# Mutating a nanobody against a SnoaL-like protein

The starting design is a 113-residue nanobody that lies across a helix and the neighboring strands of a SnoaL-like domain-containing protein.

Target sequence: MGESENRAVIERLVQCLNDKRTEVMDDLFHEDAVMDWPQSGEQVIGAVNRRAIYGAFPGLPTITPRRMLSAGDLVTLEATLDYDGPVYRSVFIFELRDGRIARETAYWAEPFEAPDWRAAWVKVDPA

Starting nanobody: DVQLQASGGGSVQAGGSLRLSCVASQNLGDDYSMGWYRQVPGSQRERVALIWRSLTYYAGSVEGRFTISRDNAKNSIYLQMNNLKPEDSAVYYCRAVGDRGYWGQGTQVTVSS

A model of the two together, with the target as the first chain:
């Protein structure tokens, strides 16, 4: 599939999550797709488990995309995920096959205050 | 360095309309997510609307009443606010996020009952 079509799949995924309409997200994934969460060592294998996880979410995040990059069947998305209290800087790595997500790897980083010791050499976002 | 200039705030009675504008000092492109946030004193800024590529998103409290749009030729985004309610009173900020993040200065919206 073309990179433009792969990016559109990820755009649609973000739309569904921001609209809180998880029931239509399964069309974006392969039946056997894996969601990989290296920080906890967990994998969500297949559509049955994926649907159960989305149905049980303790609150879907509000997603603000930061930057999306693609190369062939690989798409990465940096975003801020706001869980109505906890906020994370997240990175998603999507591997697509035939225009559907085959694997999603996700990381959630806690933000931290910029330390003073390097202030002279950095610019702080968001200003 | 990019500067964002927000304007269009003011006072209006409930049920009225306002249109906010935000002009960027340079073309940021479609890869930037651009949006409107609002803040009342003592609260965190709340995302009201976002435009990213061909997609738009709205807070539930404003959906159907507010419309975000973008005019790339003018490096601008807009927020059309219809059927305004007193709870929409806030300072409204525009934001652009991509490989860098930028905030505009706020514009006050006051809706009286």
């Amino acid at each position: 599939m073309g990179e433009s079509e792969n990016r559109a799949v990820i755009e649609r995924l973000v739309q569904c999550l921001n609209d809180k309409r998880t029931e239509v997200m399964d069309d974006l994934f392969h039946e056997d797709a894996v969601m990989d969460w290296p920080q906890s060592g967990e994998q969500v294998i297949g559509a049955v488990n994926r649907r159960a996880i989305y149905g049980a979410f303790p609150g879907l995040p509000t997603i603000t995309p930061r930057r999306m990059l693609s190369a062939g069947d690989l798409v990465t998305l940096e975003a801020t995920l706001d869980y109505d209290g906890p906020v994370y800087r997240s990175v998603f790595i999507f591997e697509l096959r035939d225009g559907r997500i085959a694997r999603e790897t996700a990381y959630w980083a806690e933000p931290f205050e910029a330390p003073d010791w390097r202030a002279a050499w950095v610019k702080v976002d968001p200003a | 360095d990019v500067q964002l200039q927000a304007s269009g705030g003011g006072s209006v009675q409930a049920g009225g309309s306002l249109r906010l504008s935000c002009v960027a000092s340079q073309n940021l492109g479609d890869d930037y997510s651009m949006g409107w946030y609002r803040q009342v004193p003592g609260s965190q800024r709340e995302r009201v609307a976002l435009i990213w590529r061909s997609l738009t998103y709205y807070a539930g409290s404003v959906e159907g009443r507010f419309t975000i749009s973008r005019d790339n030729a003018k490096n601008s985004i807009y927020l059309q606010m219809n059927n305004l309610k007193p709870e929409d009173s806030a300072v409204y900020y525009c934001r652009a996020v991509g490989d860098r993040g930028y905030w505009g200065q706020g514009t006050q919206v006051t809706v009286s009952s």

Numbering is sequential along each chain, not by an antibody scheme. The nanobody's CDR2 loop covers the helix, with Trp52 nestled among target Glu11, Val14, Pro65, Met68 and Leu77. CDR1 meets a strand at target Pro65, while CDR3 and the framework reach the target's C-terminal tail. All structures and changes in binding described here are computed, not measured.

Each trial mutates the template, the best design so far.

## Trial 1: D99G

Asp99 in CDR3 makes a backbone hydrogen bond to target Arg66. With glycine there, the design ranks worse. Backbone bonding to Arg66 survives, but binder Tyr57 loses contact with target Val14 and Gln15. Losing a negative charge near the arginine, or loosening the loop, may be responsible.

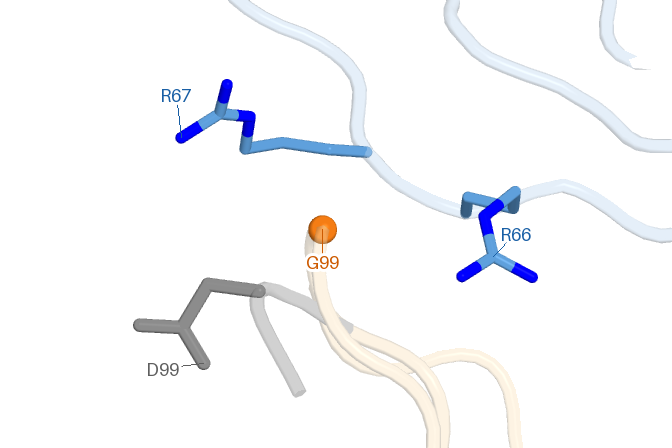
D99G beside target Arg66 and Arg67, with the old side chain gray, the new one orange and target residues blue. In every panel, a dashed line is a polar contact in that particular model; the text counts only contacts that most of the models share.

## Trial 2: L50D + D99K

Leu50 in CDR2, resting on target Thr64, becomes aspartate, and Asp99, bonded to target Arg66, becomes lysine. The pair ranks far lower. The model cannot place this variant reliably. Burying a charge at position 50 and bringing lysine near an arginine are both plausible costs.

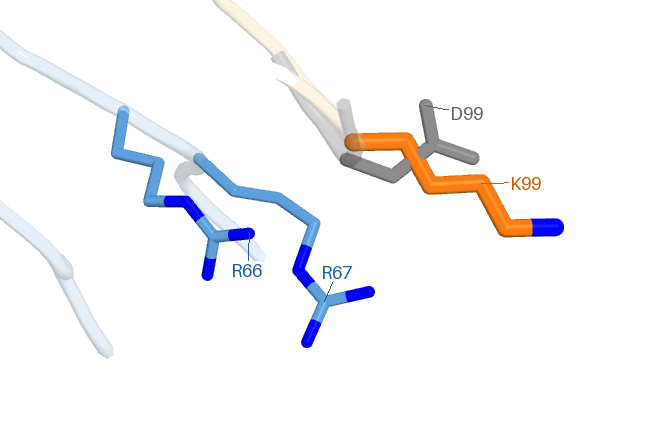
D99K overlaid on the template's pose, near target Arg66 and Arg67.

## Trial 3: S33G

Ser33 in CDR1 hydrogen-bonds to the backbone of target Pro65. Glycine here is expected to reduce affinity sharply. No dependable pose emerges, suggesting that the missing hydroxyl helps anchor CDR1 to the strand.

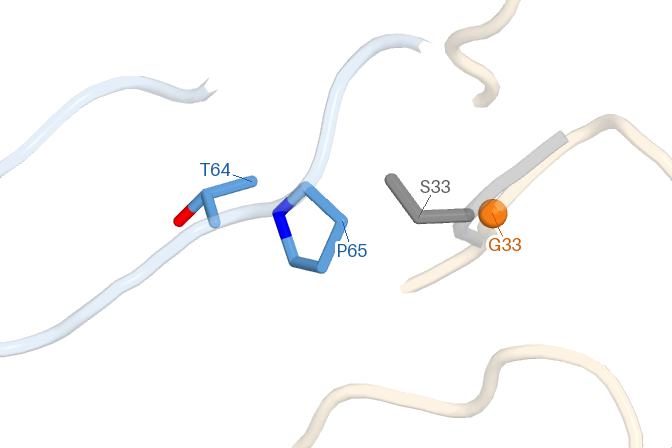
S33G overlaid on the template's pose, near target Thr64 and Pro65.

## Trial 4: R53Y

Arg53 in CDR2 forms a salt bridge with target Glu11 and touches Met68, though it lies near the target's like-charged Arg7. Tyrosine in its place underperforms in silico. Its contacts are uncertain, but a rigid, bulky ring may fit this spot poorly.

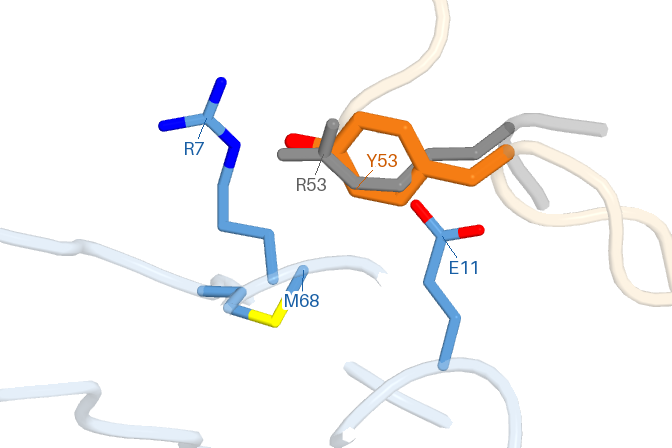
R53Y with target Arg7, Glu11 and Met68.

## Trial 5: V97T

Val97 in CDR3 leans against target Arg66. Swapping it for threonine makes the design far less likely to bind, by the model, and leaves its placement unresolved. The two side chains have nearly the same shape, so added polarity is the likely problem.

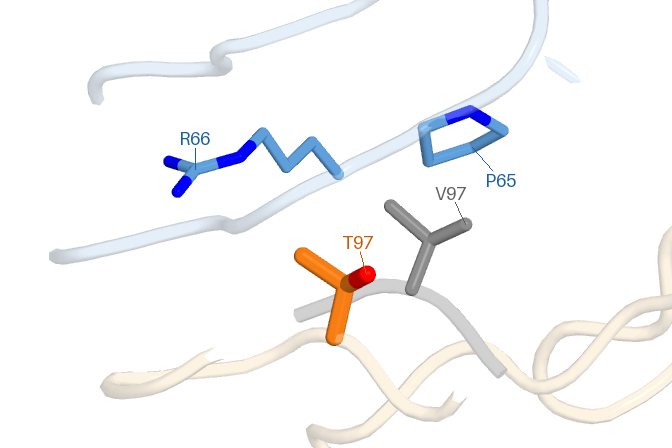
V97T with target Pro65 and Arg66.

## Trial 6: D31N + G98A

Asp31 in CDR1 and Gly98 in CDR3 both graze target Arg66. Changing them to asparagine and alanine gives a design that ranks lower. Without a trustworthy pose, contacts cannot tell us whether the lost charge or the added methyl group matters.

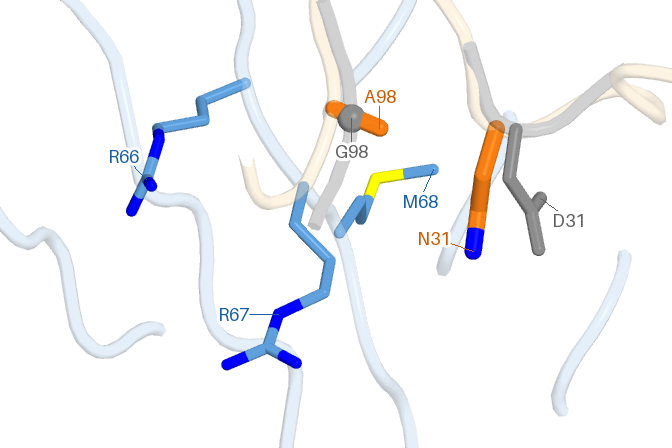
D31N + G98A with target Arg66, Arg67 and Met68.

## Trial 7: L50S + W52F

In CDR2, serine replaces Leu50 over target Thr64, and phenylalanine replaces Trp52 in the patch around target Val14, Met68 and Leu77. This variant ranks far worse, and the starting design remains the template. The model finds no convincing arrangement. Both mutations remove nonpolar surface, probably leaving the center of the interface underfilled.

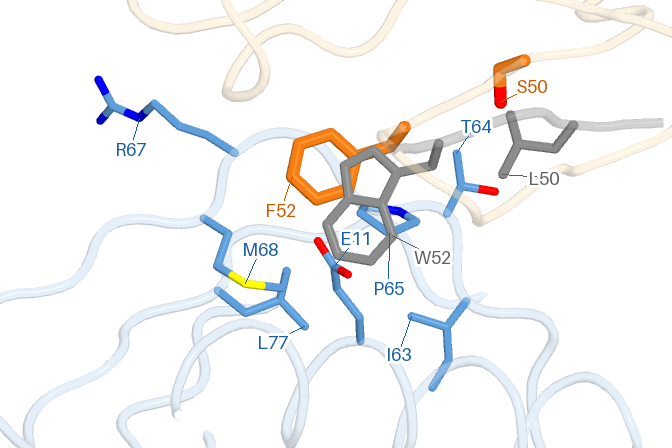
L50S + W52F with target residues including Glu11, Thr64, Pro65, Met68 and Leu77.

## Trial 8: S33T + V97P

Binder Ser33, bonded to target Pro65, becomes threonine, while Val97, against target Arg66, becomes proline. The result ranks far higher and becomes the template.

Thr33 hydrogen-bonds to the backbone of target Pro65 and Arg66 and packs against the latter, while Pro97 makes a backbone bond to that arginine. The pose shifts: binder Asp31 gains a salt bridge with target Arg7, and binder Asp1 loses one with target Lys123. Threonine may help by adding a methyl while keeping the hydroxyl, and proline may stiffen CDR3, but their effects cannot be separated here.

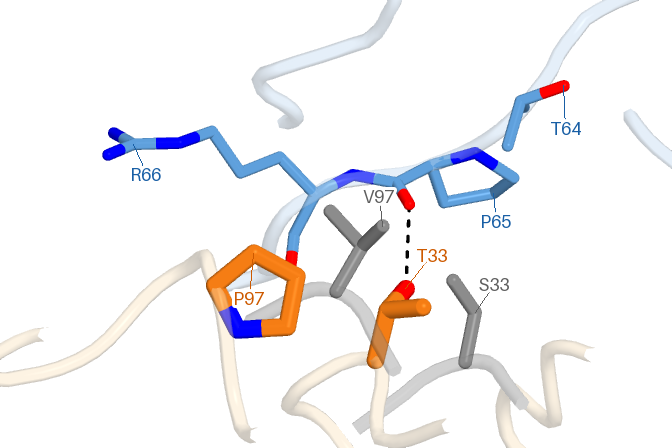
S33T + V97P with target Thr64, Pro65 and Arg66.

## Trial 9: L55V + P97V

Leu55 in CDR2, touching target Val14 and Gln15, shortens to valine. Binder Pro97, bonded to target Arg66, reverts to valine. The combination outperforms the template in silico, and both mutations carry forward.

Val55 meets target Glu11, Val14 and Gln15, whereas Val97 only brushes the strand. The pose moves again, restoring binder Asp1's salt bridge, breaking that of Asp31 and setting Thr33 against target Thr64. A compact valine may suit the helix, though either mutation could drive the gain. Proline is evidently not required in this setting.

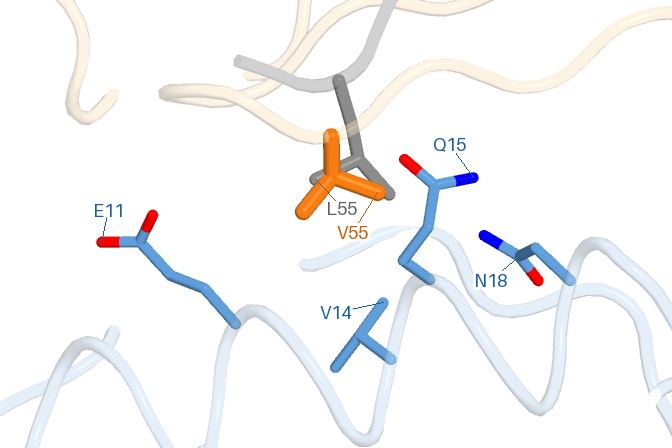
L55V with target Glu11, Val14, Gln15 and Asn18.

## Trial 10: T33Q

Binder Thr33 touches target Thr64 and bonds to the backbone of Pro65. Glutamine at this position ranks far worse. The pose becomes unreliable, perhaps because the longer side chain overshoots a backbone that a short hydroxyl reaches neatly.

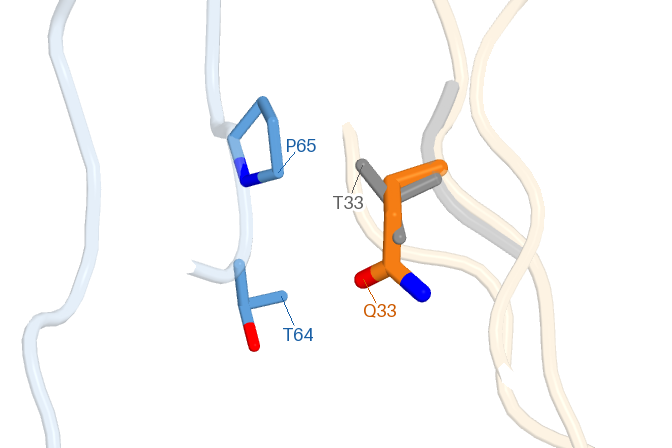
T33Q overlaid on the template's pose, near target Thr64 and Pro65.

## Trial 11: R53S + T56K

In CDR2, Arg53, salt-bridged to target Glu11, becomes serine, and Thr56, whose backbone bonds to target Gln15, becomes lysine. Together they are expected to reduce affinity. Ser53 hydrogen-bonds to Glu11 but no longer covers target Met68, and Lys56 keeps the backbone bond. The cost could lie in reduced packing at 53 or in losing the branched threonine at 56.

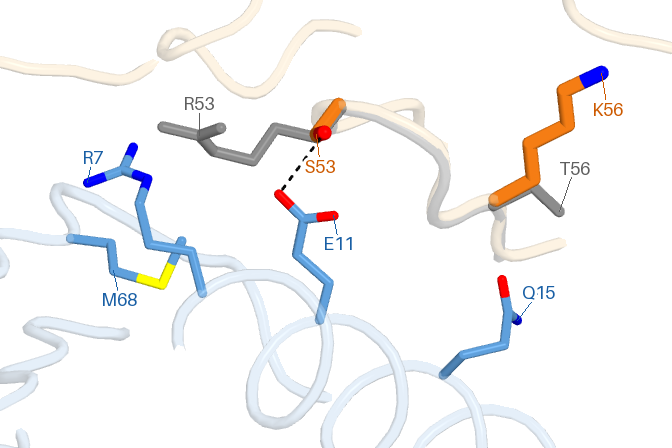
R53S + T56K with target Arg7, Glu11, Gln15 and Met68.

## Trial 12: S54K

Ser54 in CDR2 hydrogen-bonds to target Glu11. With lysine instead, the design ranks about the same, so the template keeps serine. Lys54 only skims target Glu11 and Gln15, which suggests that the serine's bond is dispensable.

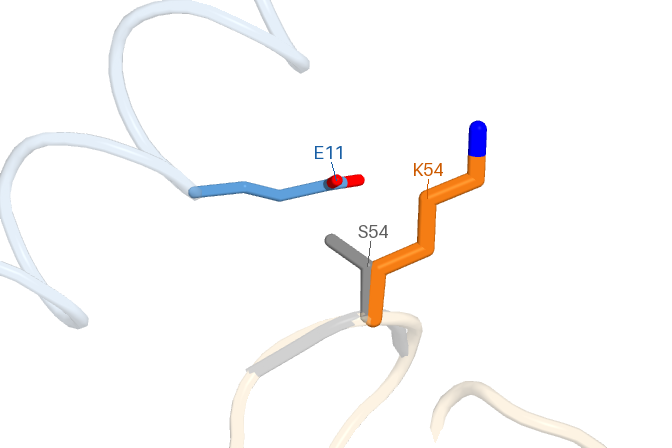
S54K with target Glu11.

## Trial 13: L50Y

Binder Leu50 sits on target Thr64. Replacing it with tyrosine is expected to enhance affinity, and this design becomes the template.

The ring spreads over target Ile63, Thr64 and Pro65, and Tyr50 hydrogen-bonds to target Asn18 and the Ile63 backbone. Tyrosine probably works by extending leucine's nonpolar contact while its hydroxyl links the helix and the strand.

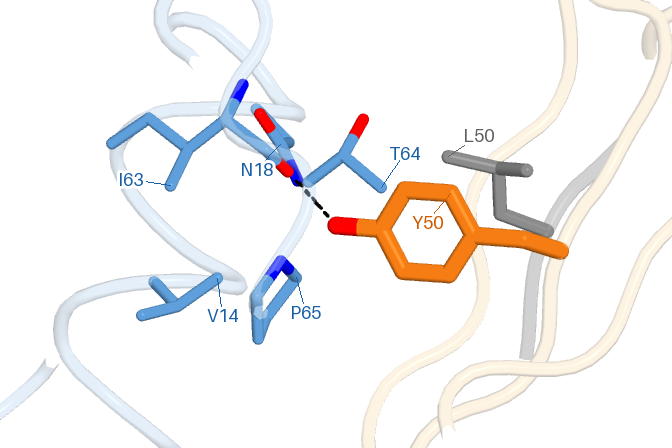
L50Y with target Val14, Asn18, Ile63, Thr64 and Pro65.

## Trial 14: T56S + Y57W

Serine replaces binder Thr56, bonded to target Gln15, and tryptophan replaces Tyr57, which lies against target Asn18 and Thr62. By the model, this variant is less likely to bind. Both new residues keep those partners, so local contacts do not explain the drop. Farther off, CDR3 loses a bond to target Arg66 and some packing on the tail.

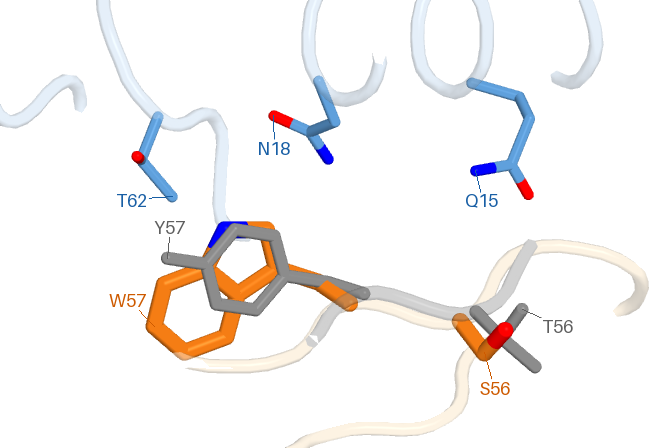
T56S + Y57W with target Gln15, Asn18 and Thr62.

## Trial 15: R100S

Arg100 in CDR3 forms a salt bridge with target Asp125 and also presses against the target's positive Lys123. Serine leaves the ranking essentially unchanged and is not adopted. It hardly reaches Asp125, so the lost attraction and the relieved repulsion may cancel.

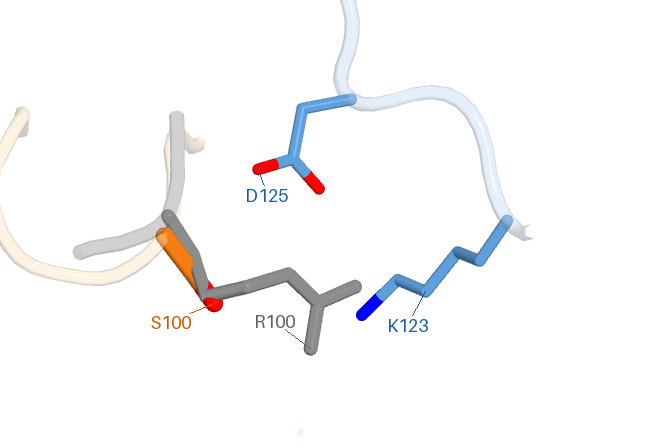
R100S with target Lys123 and Asp125.

## Trial 16: R53N

Binder Arg53 still pairs with target Glu11, beside Met68 and Arg7. The asparagine variant ranks about level with the template, which stays as it is. Asn53 packs against Glu11 without a salt bridge. That bridge may be worth little once repulsion from target Arg7 is counted.

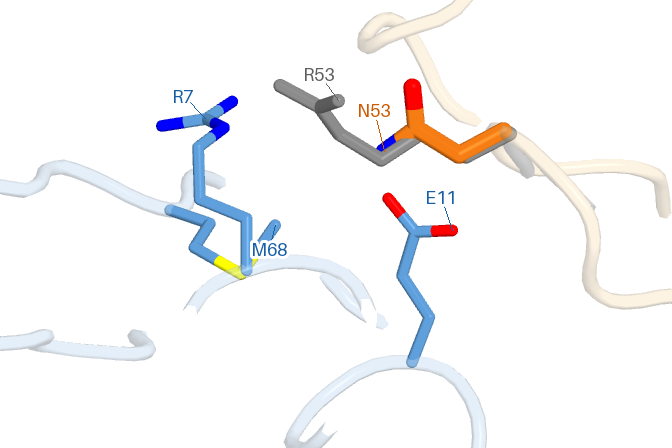
R53N with target Arg7, Glu11 and Met68.

## Trial 17: T33A + Y50W

Binder Thr33, bonded to target Pro65, becomes alanine, and Tyr50, linking target Asn18 and Ile63, becomes tryptophan. The pair underperforms by a wide margin in silico. Ala33 has only a glancing contact with Pro65, Trp50 rests on target Thr64 alone, and CDR3 sheds contacts too. Removing both hydroxyls and their hydrogen bonds is the likely cause, though each mutation's share is unknown.

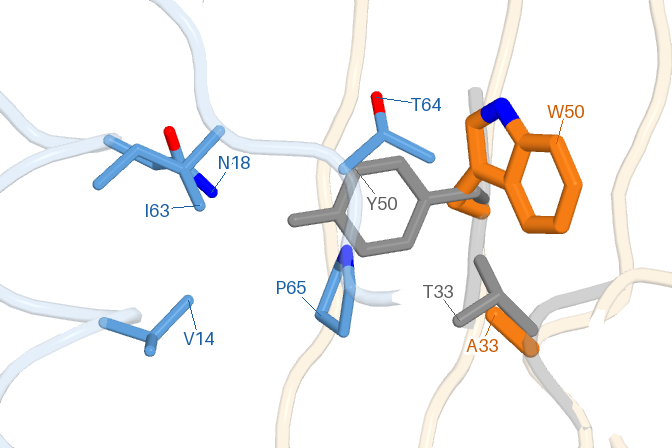
T33A + Y50W with target Val14, Asn18, Ile63, Thr64 and Pro65.

## The resulting design: S33T + L50Y + L55V

The best design is the one from trial 13. It ranks far better than the start, and its interface is predicted with confidence.

Its sequence: DVQLQASGGGSVQAGGSLRLSCVASQNLGDDYTMGWYRQVPGSQRERVAYIWRSVTYYAGSVEGRFTISRDNAKNSIYLQMNNLKPEDSAVYYCRAVGDRGYWGQGTQVTVSS

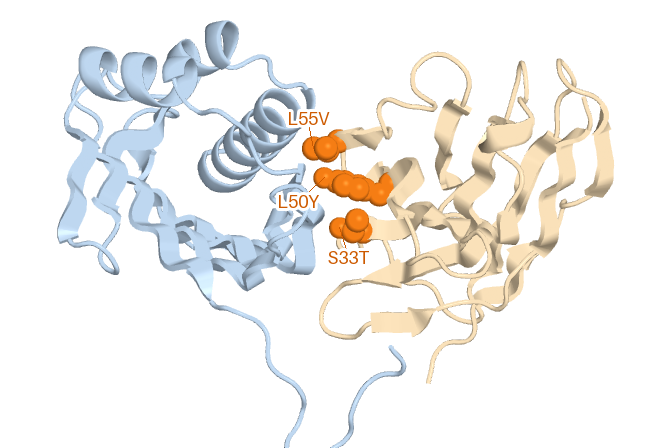
The whole complex, with the target pale blue, the binder pale orange and the S33T, L50Y and L55V side chains as orange spheres.

## What this target wants from a binder

The predictions favor an aromatic core between the target's helix and strands. Binder Tyr50 combines packing with hydrogen bonds to target Asn18 and Ile63, and binder Trp52 fills the largely nonpolar patch beside it. Binder position 33 appears to need a short, hydroxyl-bearing side chain that reaches the backbone of target Pro65.

Around this core, the model favors valine at binder position 55, a small nonpolar residue at 97 and aspartate at 99, the last two facing target Arg66. Binder Thr56 and Tyr57 are reasonable to keep, although they, like Trp52, are mutated only in pairs. The salt bridges of binder Arg53 and Arg100 and the hydroxyl of Ser54 look replaceable.

The predictions argue against removing or lengthening the side chain at binder position 33, or placing tyrosine at 53, threonine at 97 or glycine at 99. Combinations that shrink the core at 50 and 52, or put aspartate or tryptophan at 50, also rank much lower.